# Shaping a minibinder for a Flavobacteriaceae DUF4286 protein

The starting design is a 92-residue minibinder that sits against its target mainly through three strands and a loop, with a helix alongside. The target is a DUF4286 family protein from Flavobacteriaceae, possibly just one domain of it.

Target sequence: MQKFGYSFPIDPEKVEDWLNFVKEIKHNRSEEFSQMHARIGVYKESWYLQQRNNTYEVVVYTEAESENFMLNFKNDHSDFSNWFRAQVAKFQTIDLDTEIEMPQLVLDWNS

Starting binder: SEEEAAREIEREIDRVFDSFTGVISIAELEALLELAKAVAGRLPGSTVEVSTNAMPLKSDPNAVAVVVDVEGTDANGRLLFEVLSAHRVELN

Backbone model:
Amino acid sequence: MQKFGYSFPIDPEKVEDWLNFVKEIKHNRSEEFSQMHARIGVYKESWYLQQRNNTYEVVVYTEAESENFMLNFKNDHSDFSNWFRAQVAKFQTIDLDTEIEMPQLVLDWNS
Amino acid sequence: SEEEAAREIEREIDRVFDSFTGVISIAELEALLELAKAVAGRLPGSTVEVSTNAMPLKSDPNAVAVVVDVEGTDANGRLLFEVLSAHRVELN
Repeated sequence: MQKFGYSFPIDPEKVEDWLNFVKEIKHNRSEEFSQMHARIGVYKESWYLQQRNNTYEVVVYTEAESENFMLNFKNDHSDFSNWFRAQVAKFQTIDLDTEIEMPQLVLDWNS
Repeated sequence: SEEEAAREIEREIDRVFDSFTGVISIAELEALLELAKAVAGRLPGSTVEVSTNAMPLKSDPNAVAVVVDVEGTDANGRLLFEVLSAHRVELN
């Protein structure tokens, strides 16, 4: 199992819609969300919203089998995953179809 | 359990946020903050902090996007709940 940290900016114009997207997952589609994560090999994931100057950034922590979880996500074609990618496309400035380099883990402390 | 009570408070705070839709006035924002704080305060033993962050909207120079953050901590400063929402608030 591997640990991943990554982030992407969120346009301030879209923060309300992004938080509503999060609420839709939490309240109505949580089982589908869990099933998608299981299919792509993700065991845990946390999302954080952080203000940076005059914009917002989503910070994500993911525990997965391997870094292949991103490719597996791109290739997962369930109705939920298609909806999820369409939602994410509204908020992210990064093309999910391009190569993405994962940040390097430089300190892994546990209590 | 304390965890179950915190999750219920989060849902109640979300209901408050959802009752304020569209572009709201400054007076409505003030009412939203007071109501959210009152709901959050129902969790015994928590300290509640409500904060806001406002950013300009390029699409509407007469409004701002306000992110509201409602946070509750226990006596040791440990986070019990945190709920965020965003609202468009009109300027006069």

The binder's strands meet a largely nonpolar patch formed by target Pro12, Val15, Leu19, Leu49 and Tyr56. Binder Lys58, Ser59 and Arg88 hydrogen-bond to target Glu13, while binder Asp14 and Asp18 form salt bridges with target Lys23. All structures and effects on binding here are computed, not measured. Every mutation is in the binder and is compared with the best design so far.

## 1. What does p.Glu82Tyr do?

Predicted affinity decreases. Binder Glu82, on the third strand, has no steady contact with the target, and the aromatic variant cannot be placed with confidence. The contacts do not explain the loss.

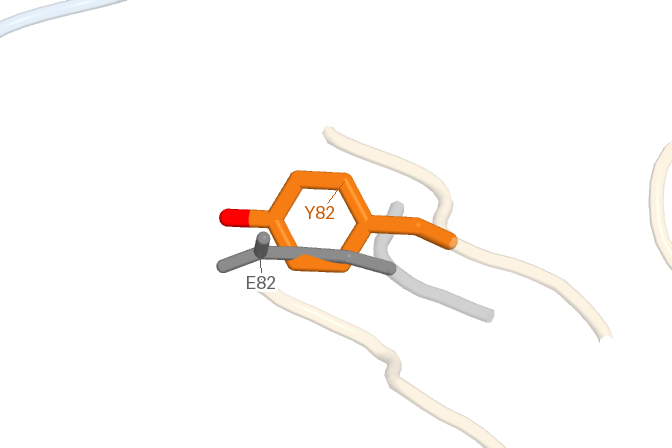
Close-up of p.Glu82Tyr, with the old side chain gray and the new one orange; target residues, blue in these views, are too distant to appear. Only one of the repeated predictions is pictured each time, with dashes for its possible hydrogen bonds; the text goes by what most predictions agree on, which may be fewer bonds.

## 2. How does p.Met55Ala fare?

The predicted effect is strongly positive, and the mutation is kept. On the binder's first strand, Met55 lies against target Pro12, Gln51, Asn54, Thr55 and Tyr56. Alanine keeps only Pro12, Asn54 and Tyr56, but binder Pro56 now reaches target Asn54, and binder Leu57 and Ala65 reach target Pro12. Removing bulk probably lets the surfaces settle closer.

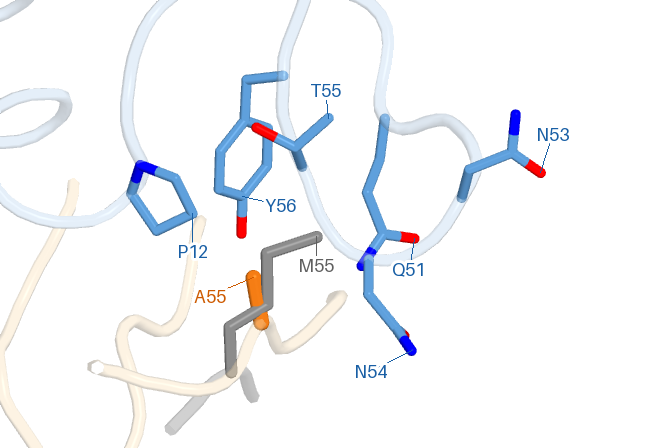
p.Met55Ala beside target Pro12, Gln51, Asn54, Thr55 and Tyr56.

## 3. What follows from p.Asn53Met?

Predicted affinity increases, so this mutation joins p.Met55Ala. Binder Asn53, also on the first strand, touches target Gln51 and hydrogen-bonds to Tyr56. Methionine keeps both neighbors, bonds to Tyr56 through the backbone, and extends to target Leu49 and Gln50. Binder Ala65 gains a backbone hydrogen bond to target Tyr56, and binder Val67 reaches target Leu19. Better nonpolar packing seems to outweigh the binder helix's lost links, Asp14 to target His27 and Asp18 to target Lys23.

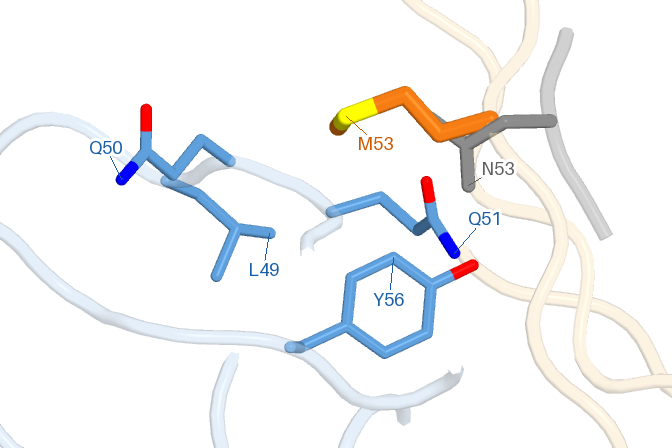
p.Asn53Met with target Leu49, Gln50, Gln51 and Tyr56.

## 4. What happens with p.Met53Arg?

The change is computed to be highly unfavorable. Arginine retains target Gln51 but gives up Leu49, Gln50 and Tyr56. Length alone is apparently not enough, since a charged tip is poorly suited to the nonpolar surface that methionine covers.

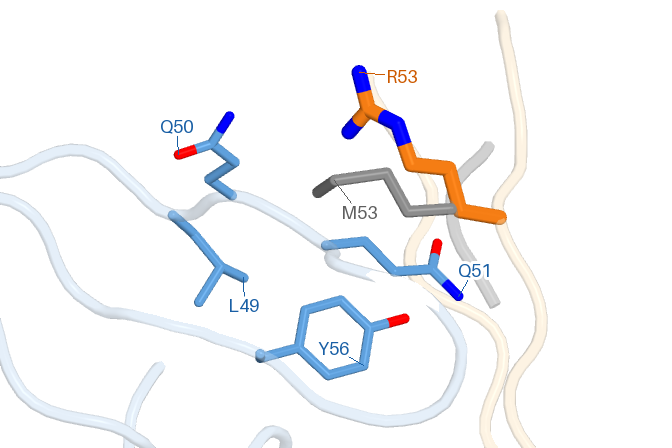
p.Met53Arg near target Leu49, Gln50, Gln51 and Tyr56.

## 5. Where does p.Ser85Gln lead?

Predicted affinity is essentially unchanged, and serine stays. On the binder's third strand, Ser85 only grazes target Leu19 and Lys23. Glutamine also brushes Glu16 and Asn20, but makes no firm contact.

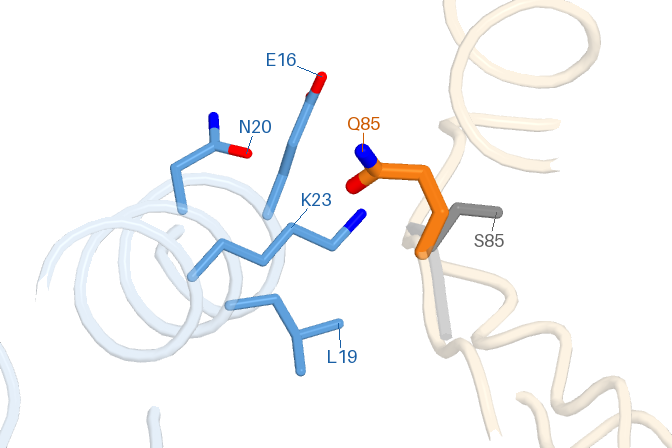
p.Ser85Gln alongside target Glu16, Leu19, Asn20 and Lys23.

## 6. What is the effect of p.Ala55Asn?

This variant is far inferior by the score. Binder Ala55 now nestles against target Pro12, Thr55 and Tyr56, whereas asparagine yields no reliable binding arrangement. A larger, polar group probably fits badly between the proline and tyrosine rings.

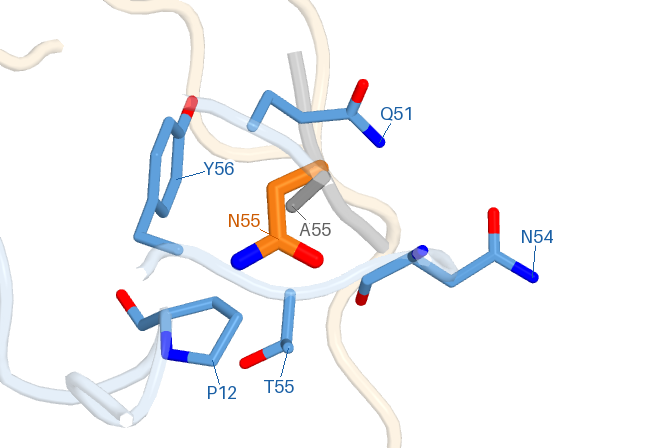
p.Ala55Asn laid onto the earlier design's pose, with target Pro12, Thr55 and Tyr56.

## 7. How does p.Asp14Pro turn out?

Predicted affinity decreases sharply. Binder Asp14 forms a salt bridge with target Lys23, and with proline the complex becomes uncertain. Proline removes the charge and tends to disrupt helices, so either effect could be responsible.

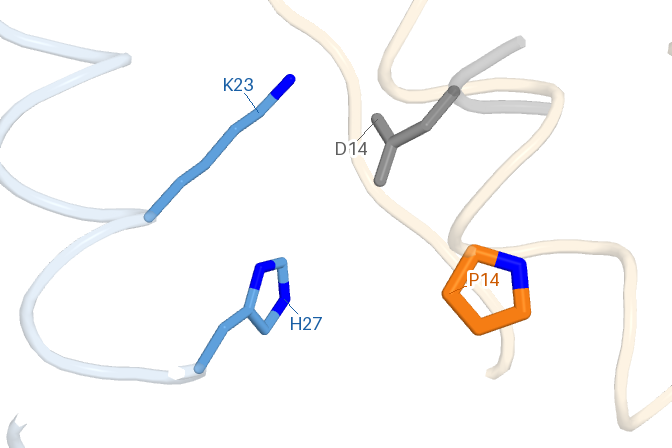
p.Asp14Pro overlaid on the earlier design's pose, near target Lys23 and His27.

## 8. What comes of p.Ala65Leu?

The predicted effect is strongly negative. Binder Ala65, on the second strand, rests on target Pro12 and makes a backbone hydrogen bond to Tyr56. Leucine keeps both and adds packing against target Val15 and Tyr56. However, binder Met53 loses target Leu49, and binder Val67 loses target Val15 and Leu19. The extra bulk seems to prop its neighbors away.

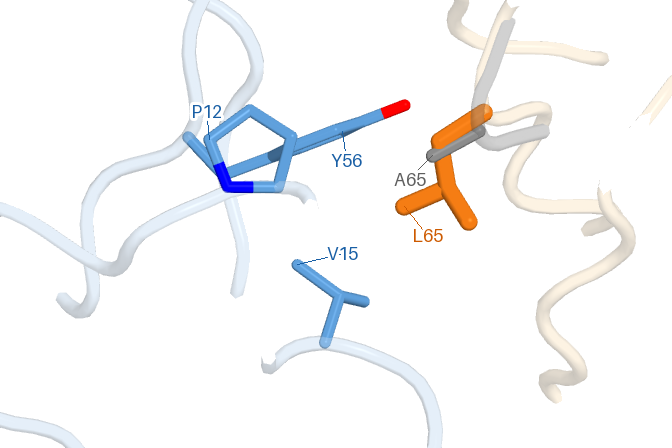
p.Ala65Leu against target Pro12, Val15 and Tyr56.

## 9. Does p.Ala54Ser matter?

It scores about the same and is not adopted. The backbone hydrogen bond at this first-strand position shifts from target Gln51 to Tyr56. Either small side chain appears acceptable.

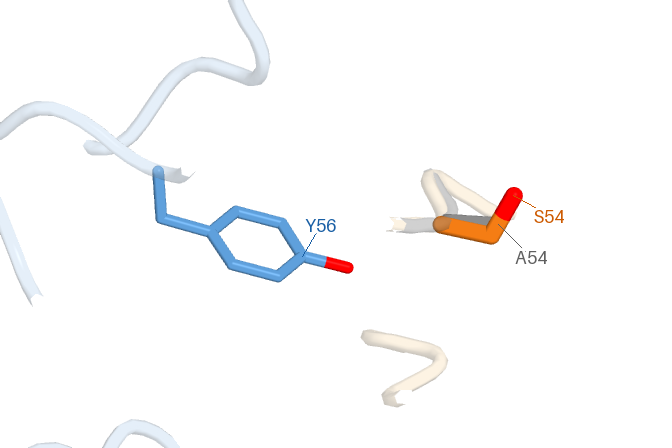
p.Ala54Ser next to target Tyr56.

## 10. What does p.Ala65Asp bring?

It is computed to be very unfavorable. Alanine's contacts with target Pro12 and Tyr56 give way to a complex that cannot be confidently modelled. Aspartate probably brings both excess size and a poorly hydrated charge into a tight, nonpolar spot.

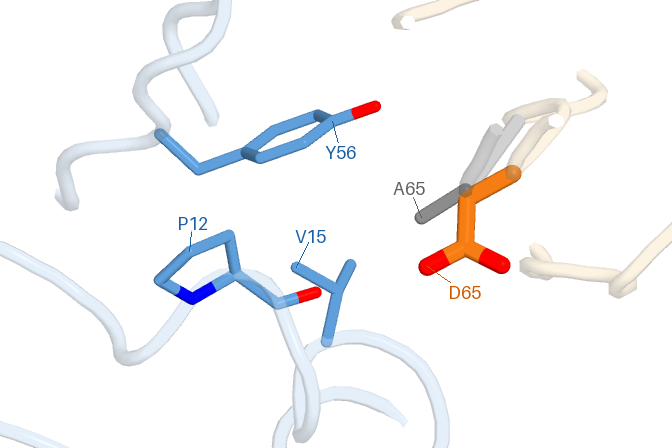
p.Ala65Asp with target Pro12, Val15 and Tyr56.

## 11. How does p.Leu84Val compare?

It is inferior by the score. Binder Leu84, on the third strand, leans on target Leu19 and makes a backbone hydrogen bond to Lys23. Valine keeps Leu19 but loses that bond, and binder Val67 slips off target Leu19. The shorter side chain may seat this edge less well, even though binder Asp18 regains its salt bridge with target Lys23.

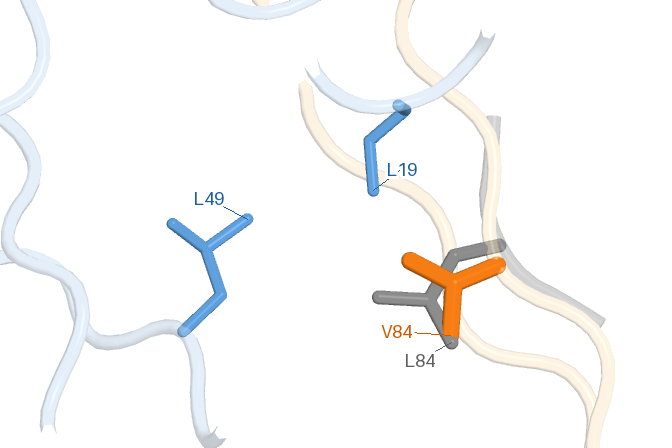
p.Leu84Val beside target Leu19 and Leu49.

## 12. What changes with p.Val67Ala?

Predicted affinity decreases. From the second strand, binder Val67 touches target Val15, Leu19, Leu49 and Tyr56. Alanine retains only Tyr56, including the backbone hydrogen bond. Binder Leu84 picks up target Leu49, but the hydrophobic patch is probably left underfilled.

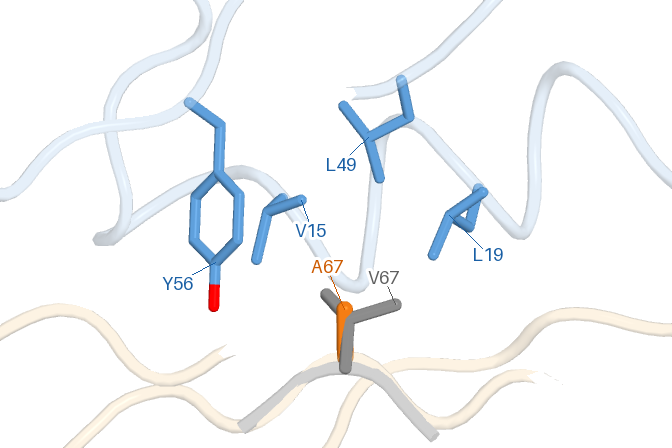
p.Val67Ala facing target Val15, Leu19, Leu49 and Tyr56.

## 13. What results from p.Ala55Glu?

The predicted effect is heavily negative. No dependable arrangement emerges once glutamate replaces the alanine against target Pro12, Thr55 and Tyr56. Together with methionine and asparagine, this suggests a site with little room, where polarity may add a further cost.

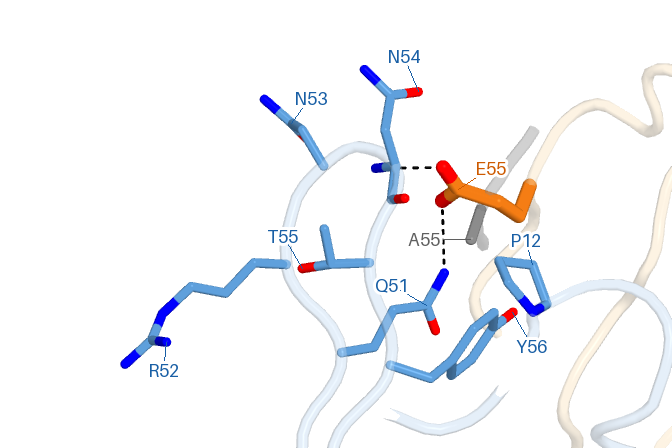
p.Ala55Glu among target Pro12, Gln51, Asn54, Thr55 and Tyr56.

## 14. How does p.Val67Ser perform?

Predicted affinity decreases greatly. Like alanine, serine holds on to target Tyr56 and loses Val15, Leu19 and Leu49. Its larger penalty may come from placing a hydroxyl among nonpolar side chains.

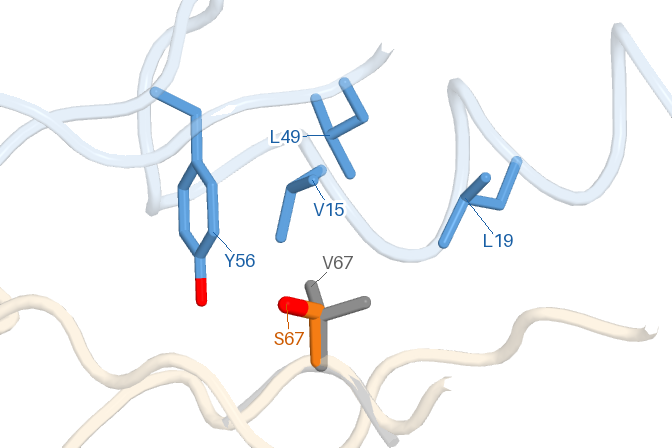
p.Val67Ser opposite target Val15, Leu19, Leu49 and Tyr56.

## 15. Does p.Ser85Gly make a difference?

The predicted effect is negligible, so serine remains. Glycine skims target Leu19 and Lys23 just as serine does. With glutamine also neutral, this side chain seems to contribute little.

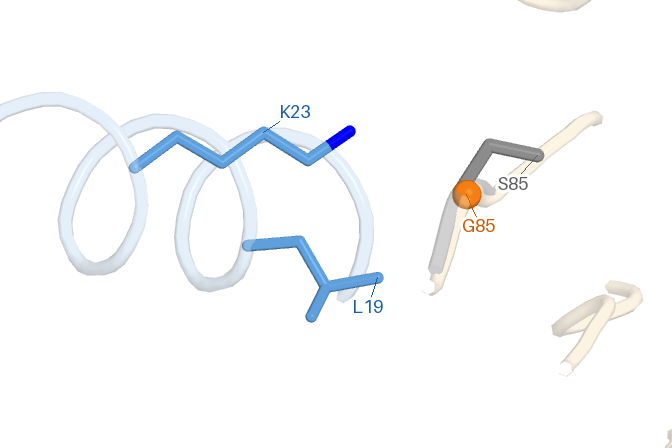
p.Ser85Gly near target Leu19 and Lys23.

## 16. What is the outcome of p.Ala65Gly?

The variant is much inferior by the score. Glycine loses target Pro12 and the backbone hydrogen bond to Tyr56, which it now scarcely reaches. Binder Met53 also loses target Leu49 and Gln50. Alanine's methyl probably fills the space and steadies the strand, without the crowding of leucine or aspartate.

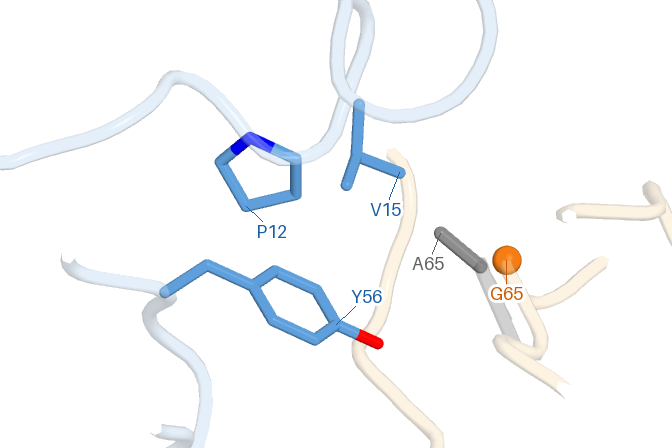
p.Ala65Gly by target Pro12, Val15 and Tyr56.

## What does this target want from a binder?

The best design overall is p.Asn53Met+p.Met55Ala, from rounds 2 and 3. It is far superior to the start by the score, and its interface is confidently predicted.

Final binder: SEEEAAREIEREIDRVFDSFTGVISIAELEALLELAKAVAGRLPGSTVEVSTMAAPLKSDPNAVAVVVDVEGTDANGRLLFEVLSAHRVELN

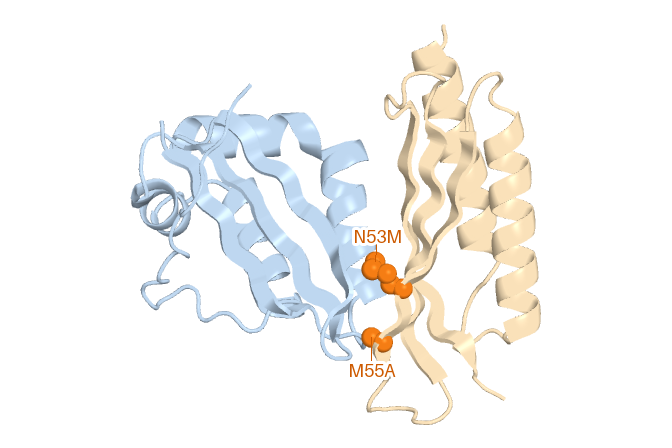
The final complex, with the target pale blue, the binder pale orange and the side chains that differ from the start as orange spheres.

The predictions favor a close, nonpolar fit around target Tyr56, supported by backbone hydrogen bonds. Binder positions 55 and 65, beside target Pro12, do best with alanine. Position 53 favors methionine's long, uncharged reach to target Leu49. Valine at 67 covers target Val15, Leu19 and Leu49, and leucine at 84 is preferred over valine against target Leu19.

At the edges, the predictions favor keeping binder Asp14, paired with target Lys23, and binder Glu82, though each faces only one alternative here. Binder Lys58, Ser59 and Arg88 hold target Glu13 but remain untested. Binder positions 54 and 85 tolerate the substitutions tried.

The changes to avoid, by these predictions, are extra bulk at binder positions 55 and 65, glycine at 65, a smaller side chain at 67, proline at 14, and polar or charged groups within the nonpolar patch.